# Shaping a minibinder for a MarR family regulator

The target is a MarR family transcriptional regulator from Alphaproteobacteria. Its binding site combines a helical face, mixing greasy and charged side chains, with nearby loops.

Target sequence: MSSDRLKQIPGSEKAPYVGALLRLAHQVARSRLLQALAERGLADVTEAHLGLFQYPPADGMRPTDLAKRLGASKQAVNHLVGQLEKLGYLQRRREPGNGRATIHFTERGWLVLESNIATMRQLEADWQRQLGKRRFADLKAALQELTGFT

Starting binder: SELSRIALMLRILAQLVERFPGFRREFEEFLERYLRLRRRDPDDPDDPDDPDGDGVGPAADRLERELYRAIREIFERNFLK

In silico complex, binder last:
Amino acid sequence: MSSDRLKQIPGSEKAPYVGALLRLAHQVARSRLLQALAERGLADVTEAHLGLFQYPPADGMRPTDLAKRLGASKQAVNHLVGQLEKLGYLQRRREPGNGRATIHFTERGWLVLESNIATMRQLEADWQRQLGKRRFADLKAALQELTGFT
Amino acid sequence: SELSRIALMLRILAQLVERFPGFRREFEEFLERYLRLRRRDPDDPDDPDDPDGDGVGPAADRLERELYRAIREIFERNFLK
């Protein structure tokens, strides 16, 4: 008698919901960023600091506006800005006329941005090589559509 | 040093122009200005790259400000939609 090929599979091995996959992909990117910074002698930038070096860069922003962009409290952002200022990656400057501070990257801060851009270019090249040009382009296009980023 | 900061900003702009090629001509103009600044002989008072005779500092300061503005514009036009 023929073997039973019915798909009674104990313990379904379905892929995780997309949120878990996005978290894992995001962690790959963050790990690459930190490793590249360490290789450039910028290892005192931690994972908590990476949000301040996202696109567009925090350069020229007030800490209160940066907190809104990051979805973080003013206290949390001021703490991170203070740490990076102490480490020499940025400085706060007072605007004339109202005394409000804005964030400005130092040369060391711009080096972090250079490293992060280069690392993301390398990551995309690696994923394009792994997936192929068409599948990688489709992945990017889908993410842009789903996030509203054009 | 001032020239090292300009070179760093040029490296950043070069990476951005690879992704956003509409800014390539502007990048090439900045690069040419930087190369002229780097070639200047500070002992030559008639340097054609410094017709006012005010040295490297003011021309480098202007180039740095323009580079910063260009980099910021690329981010604003392509990442803040």

The site spans the target's helix from Glu107 to Glu124, its Tyr55 to Asp59 loop, and its tail around Phe149. Every structure and binding outcome here comes from computation rather than experiment. Each variant is compared with the parent sequence, the best binder up to that point.

## 1. Arg72Trp

Arg72, in binder helix 3, hydrogen-bonds to the backbone of the target's Asp59. What happens with tryptophan there?

Prediction: The variant is expected to be a weaker binder, and its placement is uncertain. A rigid ring probably cannot copy arginine's flexible reach to the backbone.

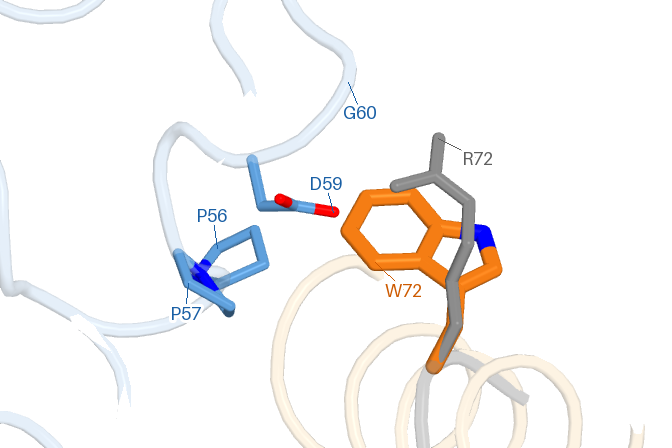
Arg72Trp overlaid on the parent pose, with the old side chain gray, the new one orange, and target residues Pro56, Pro57, Asp59 and Gly60 blue. Dashes in these pictures mark polar contacts in a single prediction; the text follows the consensus of the predictions, so the two can differ.

## 2. Phe79Ala

Phe79, also in helix 3, rests against the target's Tyr55 and Phe149. How does alanine compare?

Prediction: The mutation is predicted to diminish binding, and no reliable pose emerges. A methyl group likely leaves those aromatic rings uncovered.

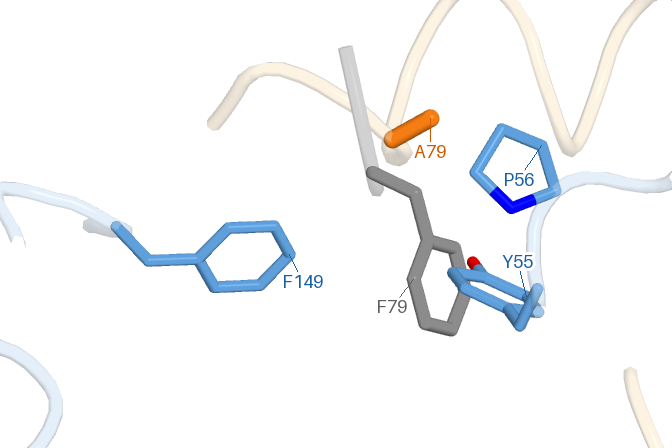
Phe79Ala near target Tyr55, Pro56 and Phe149.

## 3. Gln15Met

Gln15, in binder helix 1, touches the target's Ile117, Ala118 and Arg121, hydrogen-bonding to Arg121 and the Ala118 backbone. What does methionine do here?

Prediction: It is predicted to boost binding greatly, and this variant becomes the parent sequence. Met15 touches the same three residues plus Glu114, while the binder's Lys81 gains contacts with the target's Gly148 and Phe149. Covering this largely nonpolar patch seems worth more than glutamine's hydrogen bonds.

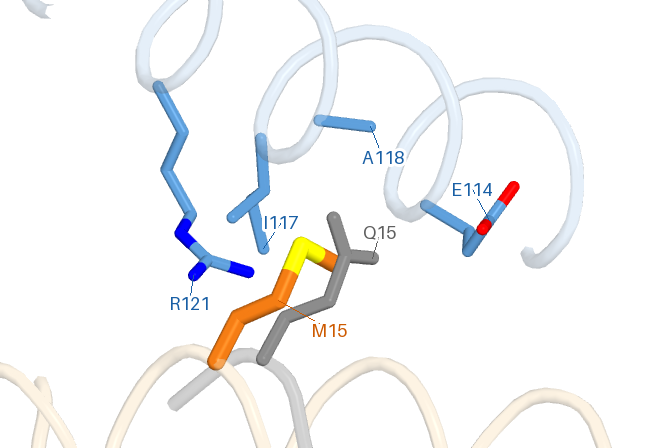
Gln15Met among target Glu114, Ile117, Ala118 and Arg121.

## 4. Arg11His

Arg11, in helix 1, lies against the target's Glu114 and forms a salt bridge with it. How does histidine fare?

Prediction: A much weaker binder is expected, with no dependable pose. Shorter and mostly uncharged, histidine probably cannot sustain the bridge.

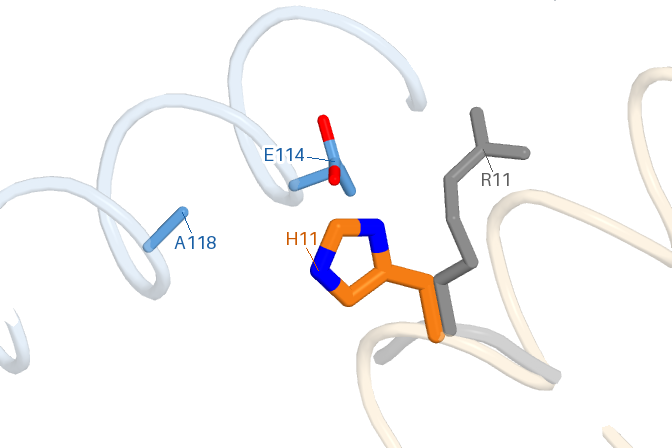
Arg11His overlaid on the parent pose, near target Glu114 and Ala118.

## 5. Glu76Ile

Glu76, in helix 3, has no lasting contact with the target. What follows from placing isoleucine there?

Prediction: The change is predicted to diminish binding sharply. Ile76 only grazes the target's Pro56, and the binder's Lys81 loses its hydrogen bond to the target's Gly148 backbone. These small shifts do not readily explain the drop.

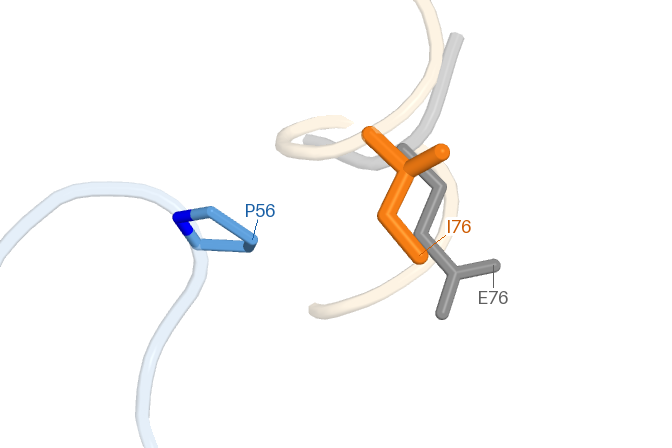
Glu76Ile beside target Pro56.

## 6. Glu18Gln

Glu18, in helix 1, forms a salt bridge with the target's Arg121. What if it becomes glutamine?

Prediction: The variant is expected to be a far weaker binder, and its docking is doubtful. Glutamine has nearly the same shape, so the missing negative charge is the likely cause.

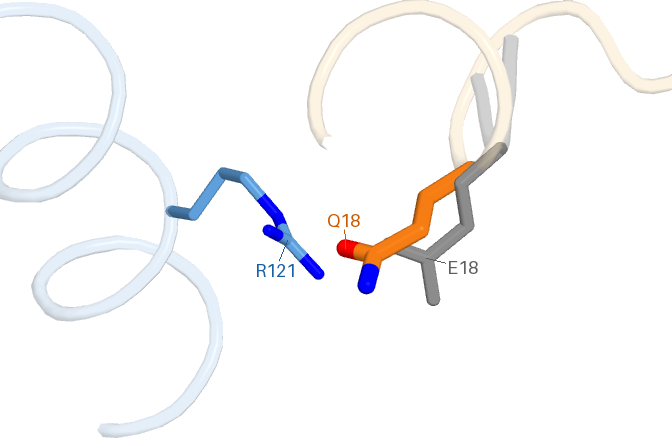
Glu18Gln overlaid on the parent pose, facing target Arg121.

## 7. Arg11Lys + Glu18Lys

The binder's Arg11 and Glu18 pair with the target's Glu114 and Arg121, respectively. What do two lysines make of these positions?

Prediction: Together they are predicted to diminish binding severely, leaving the pose unresolved. Lys18 would face a like charge, and Lys11 lacks arginine's broad tip, but their separate effects are unknown.

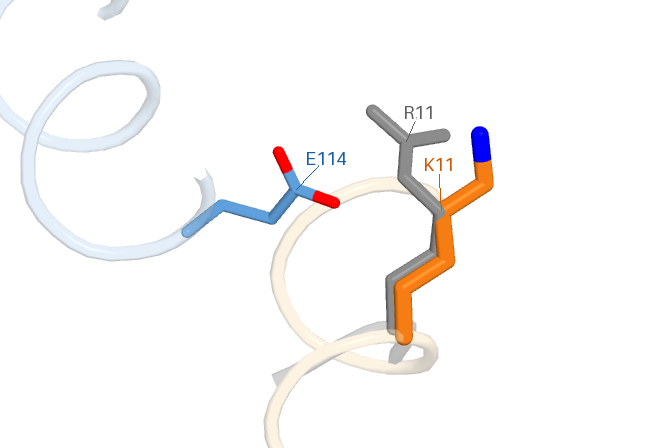
Arg11Lys overlaid on the parent pose, near target Glu114.

## 8. Leu8Phe + Arg19His

In helix 1, Leu8 nestles against the target's Trp110, Leu111 and Glu114, while Arg19 sits near the similarly charged target Lys140. How does changing both play out?

Prediction: This pair is expected to make a much weaker binder, without a trustworthy pose. Histidine might ease repulsion and phenylalanine might crowd the helix, but this variant cannot separate them.

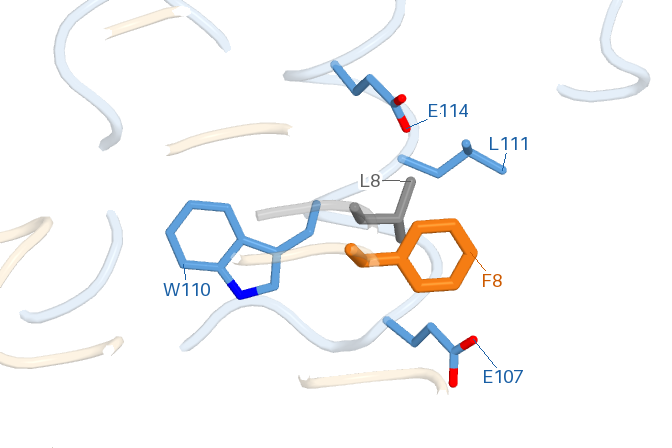
Leu8Phe near target Glu107, Trp110, Leu111 and Glu114.

## 9. Ile12Leu

Ile12, in helix 1, touches the target's Trp110, Leu113, Glu114 and Ile117. What does its isomer leucine do?

Prediction: The swap is predicted to diminish binding steeply, and the complex becomes uncertain. Size and greasiness are unchanged, which suggests that the position of the branch matters.

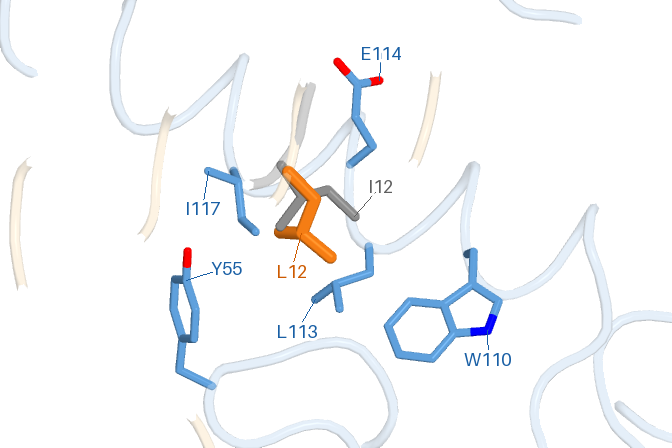
Ile12Leu among target Tyr55, Trp110, Leu113, Glu114 and Ile117.

## 10. Leu8Phe

The binder's Leu8 contacts the target's Trp110, Leu111 and Glu114. How does phenylalanine behave on its own?

Prediction: Again a far weaker binder is expected, with no convincing placement. This mutation alone could account for variant 8, probably because the ring is too bulky.

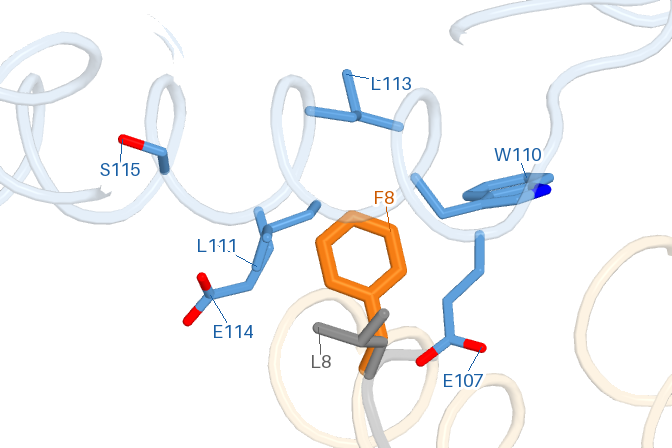
Leu8Phe overlaid on the parent pose, near target Trp110, Leu111 and Glu114.

## 11. Lys81Ser

Lys81, the binder's last residue, hydrogen-bonds to the target's Gly148 backbone and leans on Phe149. What changes with serine?

Prediction: Binding is predicted to stay about level, so the parent sequence stands. Ser81 merely brushes the target's Thr150, suggesting that the original tail contacts add little.

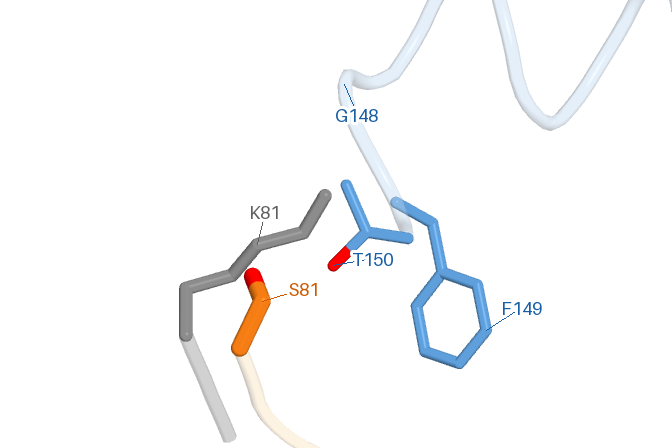
Lys81Ser near target Gly148, Phe149 and Thr150.

## 12. Ser4Met

Ser4, early in helix 1, makes glancing contact with the target's Glu107. What is the effect of methionine?

Prediction: It is predicted to diminish binding substantially, and no pose can be trusted. There may be too little room for a long side chain.

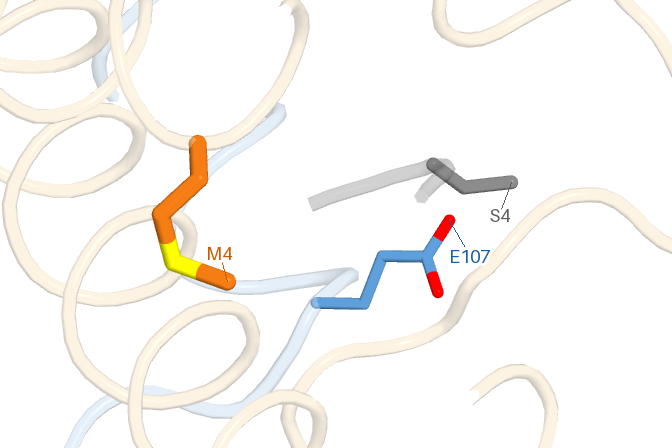
Ser4Met overlaid on the parent pose, beside target Glu107.

## 13. Ser4Glu

The binder's Ser4 still just skims the target's Glu107. How about glutamate instead?

Prediction: This too is expected to be a much weaker binder, of uncertain orientation. Length may again be the problem, compounded by neighboring negative charges.

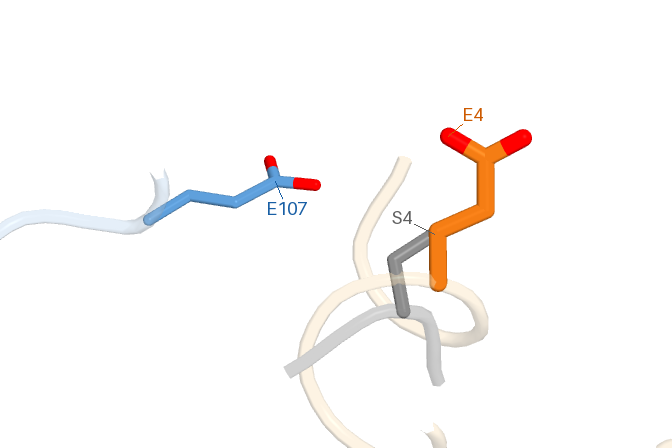
Ser4Glu beside target Glu107.

## 14. Met9Val

Met9, in helix 1, lies against the target's Trp110. What does valine bring?

Prediction: The mutation is predicted to diminish binding strongly, with the binder's position left in doubt. Valine may be too short to reach the ring, and it is less suited to helices.

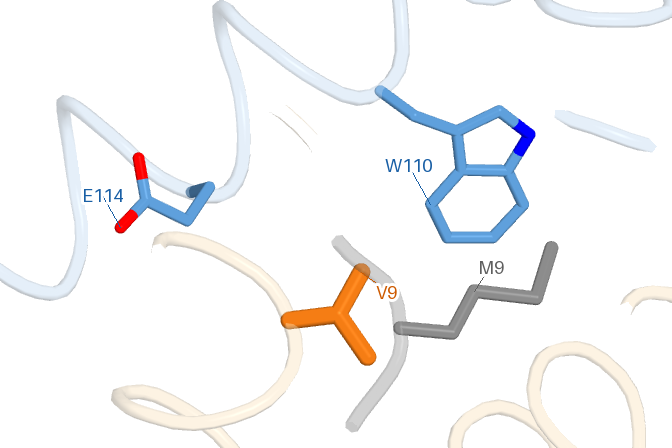
Met9Val overlaid on the parent pose, near target Trp110 and Glu114.

## 15. Leu8Val

The binder's Leu8 sits against the target's Trp110, Leu111 and Glu114. How does valine do in its place?

Prediction: A far stronger binder is expected, and it becomes the parent sequence. Val8 keeps all three partners, although the binder's Lys81 loses its contacts with the target's Gly148 and Phe149. Taken with the phenylalanine result, this suggests a tight spot where a smaller side chain lets the helices settle together.

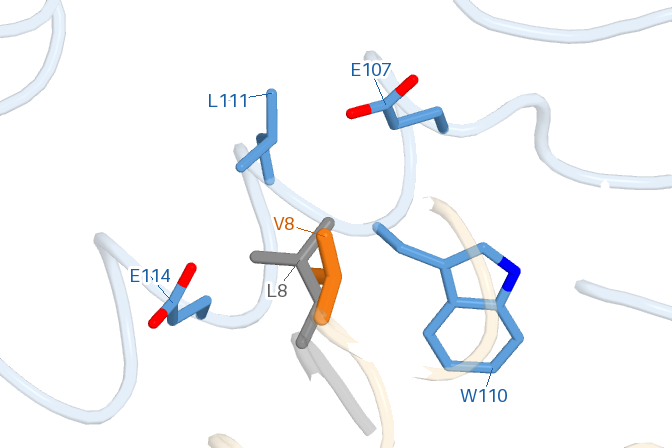
Leu8Val among target Glu107, Trp110, Leu111 and Glu114.

## 16. Ile12Tyr

In the new parent sequence, Ile12 touches the target's Trp110, Leu113 and Glu114. What happens with tyrosine?

Prediction: It is predicted to diminish binding heavily, and the pose is unreliable. As with leucine, a poor shape match seems likely, here with added bulk.

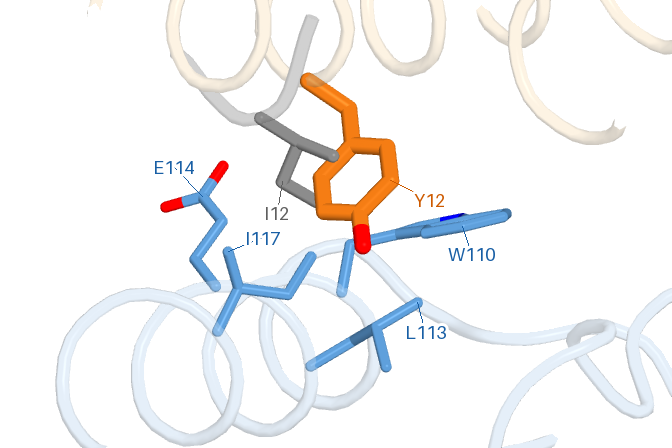
Ile12Tyr near target Trp110, Leu113, Glu114 and Ile117.

## 17. Leu80Val

Leu80, in the loop after helix 3, rests on the target's Pro56. How does valine compare?

Prediction: The variant is expected to be a stronger binder and takes over as the parent sequence. Val80 keeps the Pro56 contact, and the binder's Glu76 now shares it. The binder's Lys81 also reaches the target's Phe149 and Thr147 backbone. A shorter side chain may let this end sit closer.

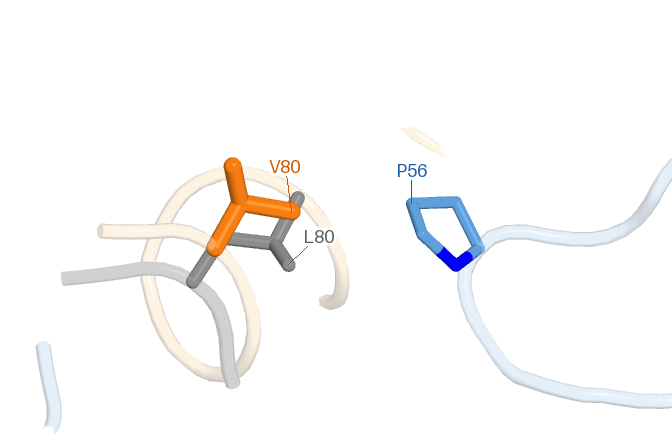
Leu80Val beside target Pro56.

## 18. Ser4Ala + Tyr68Lys

Ser4 lightly touches the target's Glu107, while Tyr68, in helix 3, contacts the target's Asp59 and Trp110 and hydrogen-bonds to the Asp59 backbone. What do alanine and lysine do together?

Prediction: The pair is predicted to boost binding, and both mutations are kept. Ala4 sits against Glu107, and Lys68 retains both partners while forming a salt bridge with Asp59. The binder's Arg5 gains the target's Thr106, and its Ile12 loses Trp110. A compact helix-forming residue and a new charge pair could each help, but neither is tested alone.

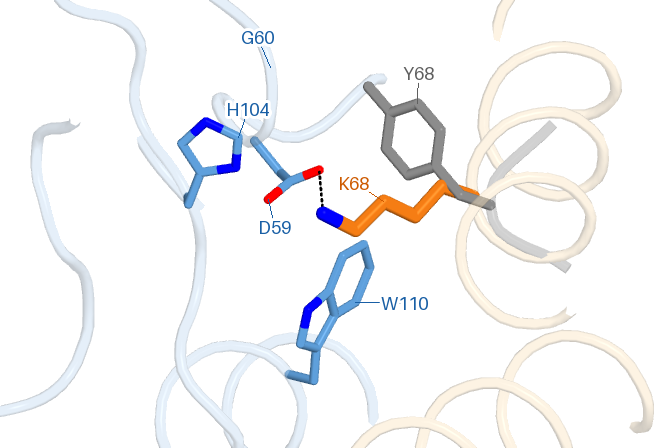
Tyr68Lys near target Asp59, Gly60, His104 and Trp110.

## The resulting design

The best design carries Ser4Ala + Leu8Val + Gln15Met + Tyr68Lys + Leu80Val. It is expected to be a far stronger binder than the starting sequence, and its interface is modelled with confidence.

Final binder: SELARIAVMLRILAMLVERFPGFRREFEEFLERYLRLRRRDPDDPDDPDDPDGDGVGPAADRLERELKRAIREIFERNFVK

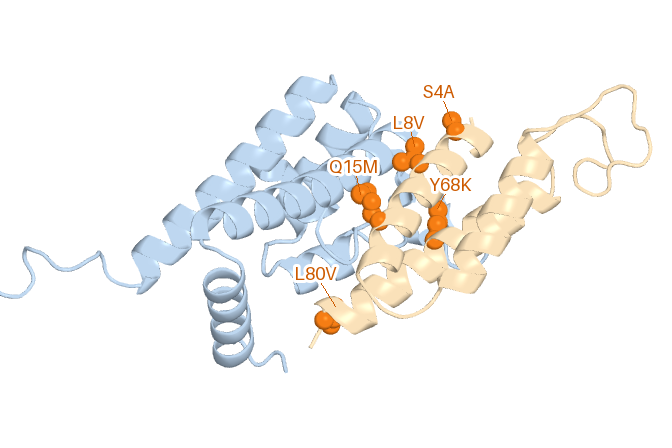
The final complex, with the target pale blue, the binder pale orange, and side chains that differ from the start shown as orange spheres.

## What this target wants

The predictions favor a closely fitted nonpolar stripe on binder helix 1, facing the target's Trp110 to Ala118. That means compact valine at 8, methionine at 9, isoleucine at 12 and methionine at 15, with a small residue at 4. Salt bridges border the stripe: binder Arg11 with target Glu114, and binder Glu18 with target Arg121.

At the target's Tyr55 to Asp59 loop, the models favor binder Arg72 for backbone hydrogen bonding, aromatic Phe79 against Tyr55, and Val80 against Pro56. The binder's Phe75 also covers this loop but is never varied. Lys68 complements the target's Asp59, though its support comes only from a double mutation. Position 81 appears tolerant.

The predictions argue against long side chains at binder position 4, aromatic bulk at 8, 12 or 72, shortening at 9 or 79, and losing the charge at 11 or 18. They also disfavor isoleucine at 76 and even the seemingly mild switch to leucine at 12.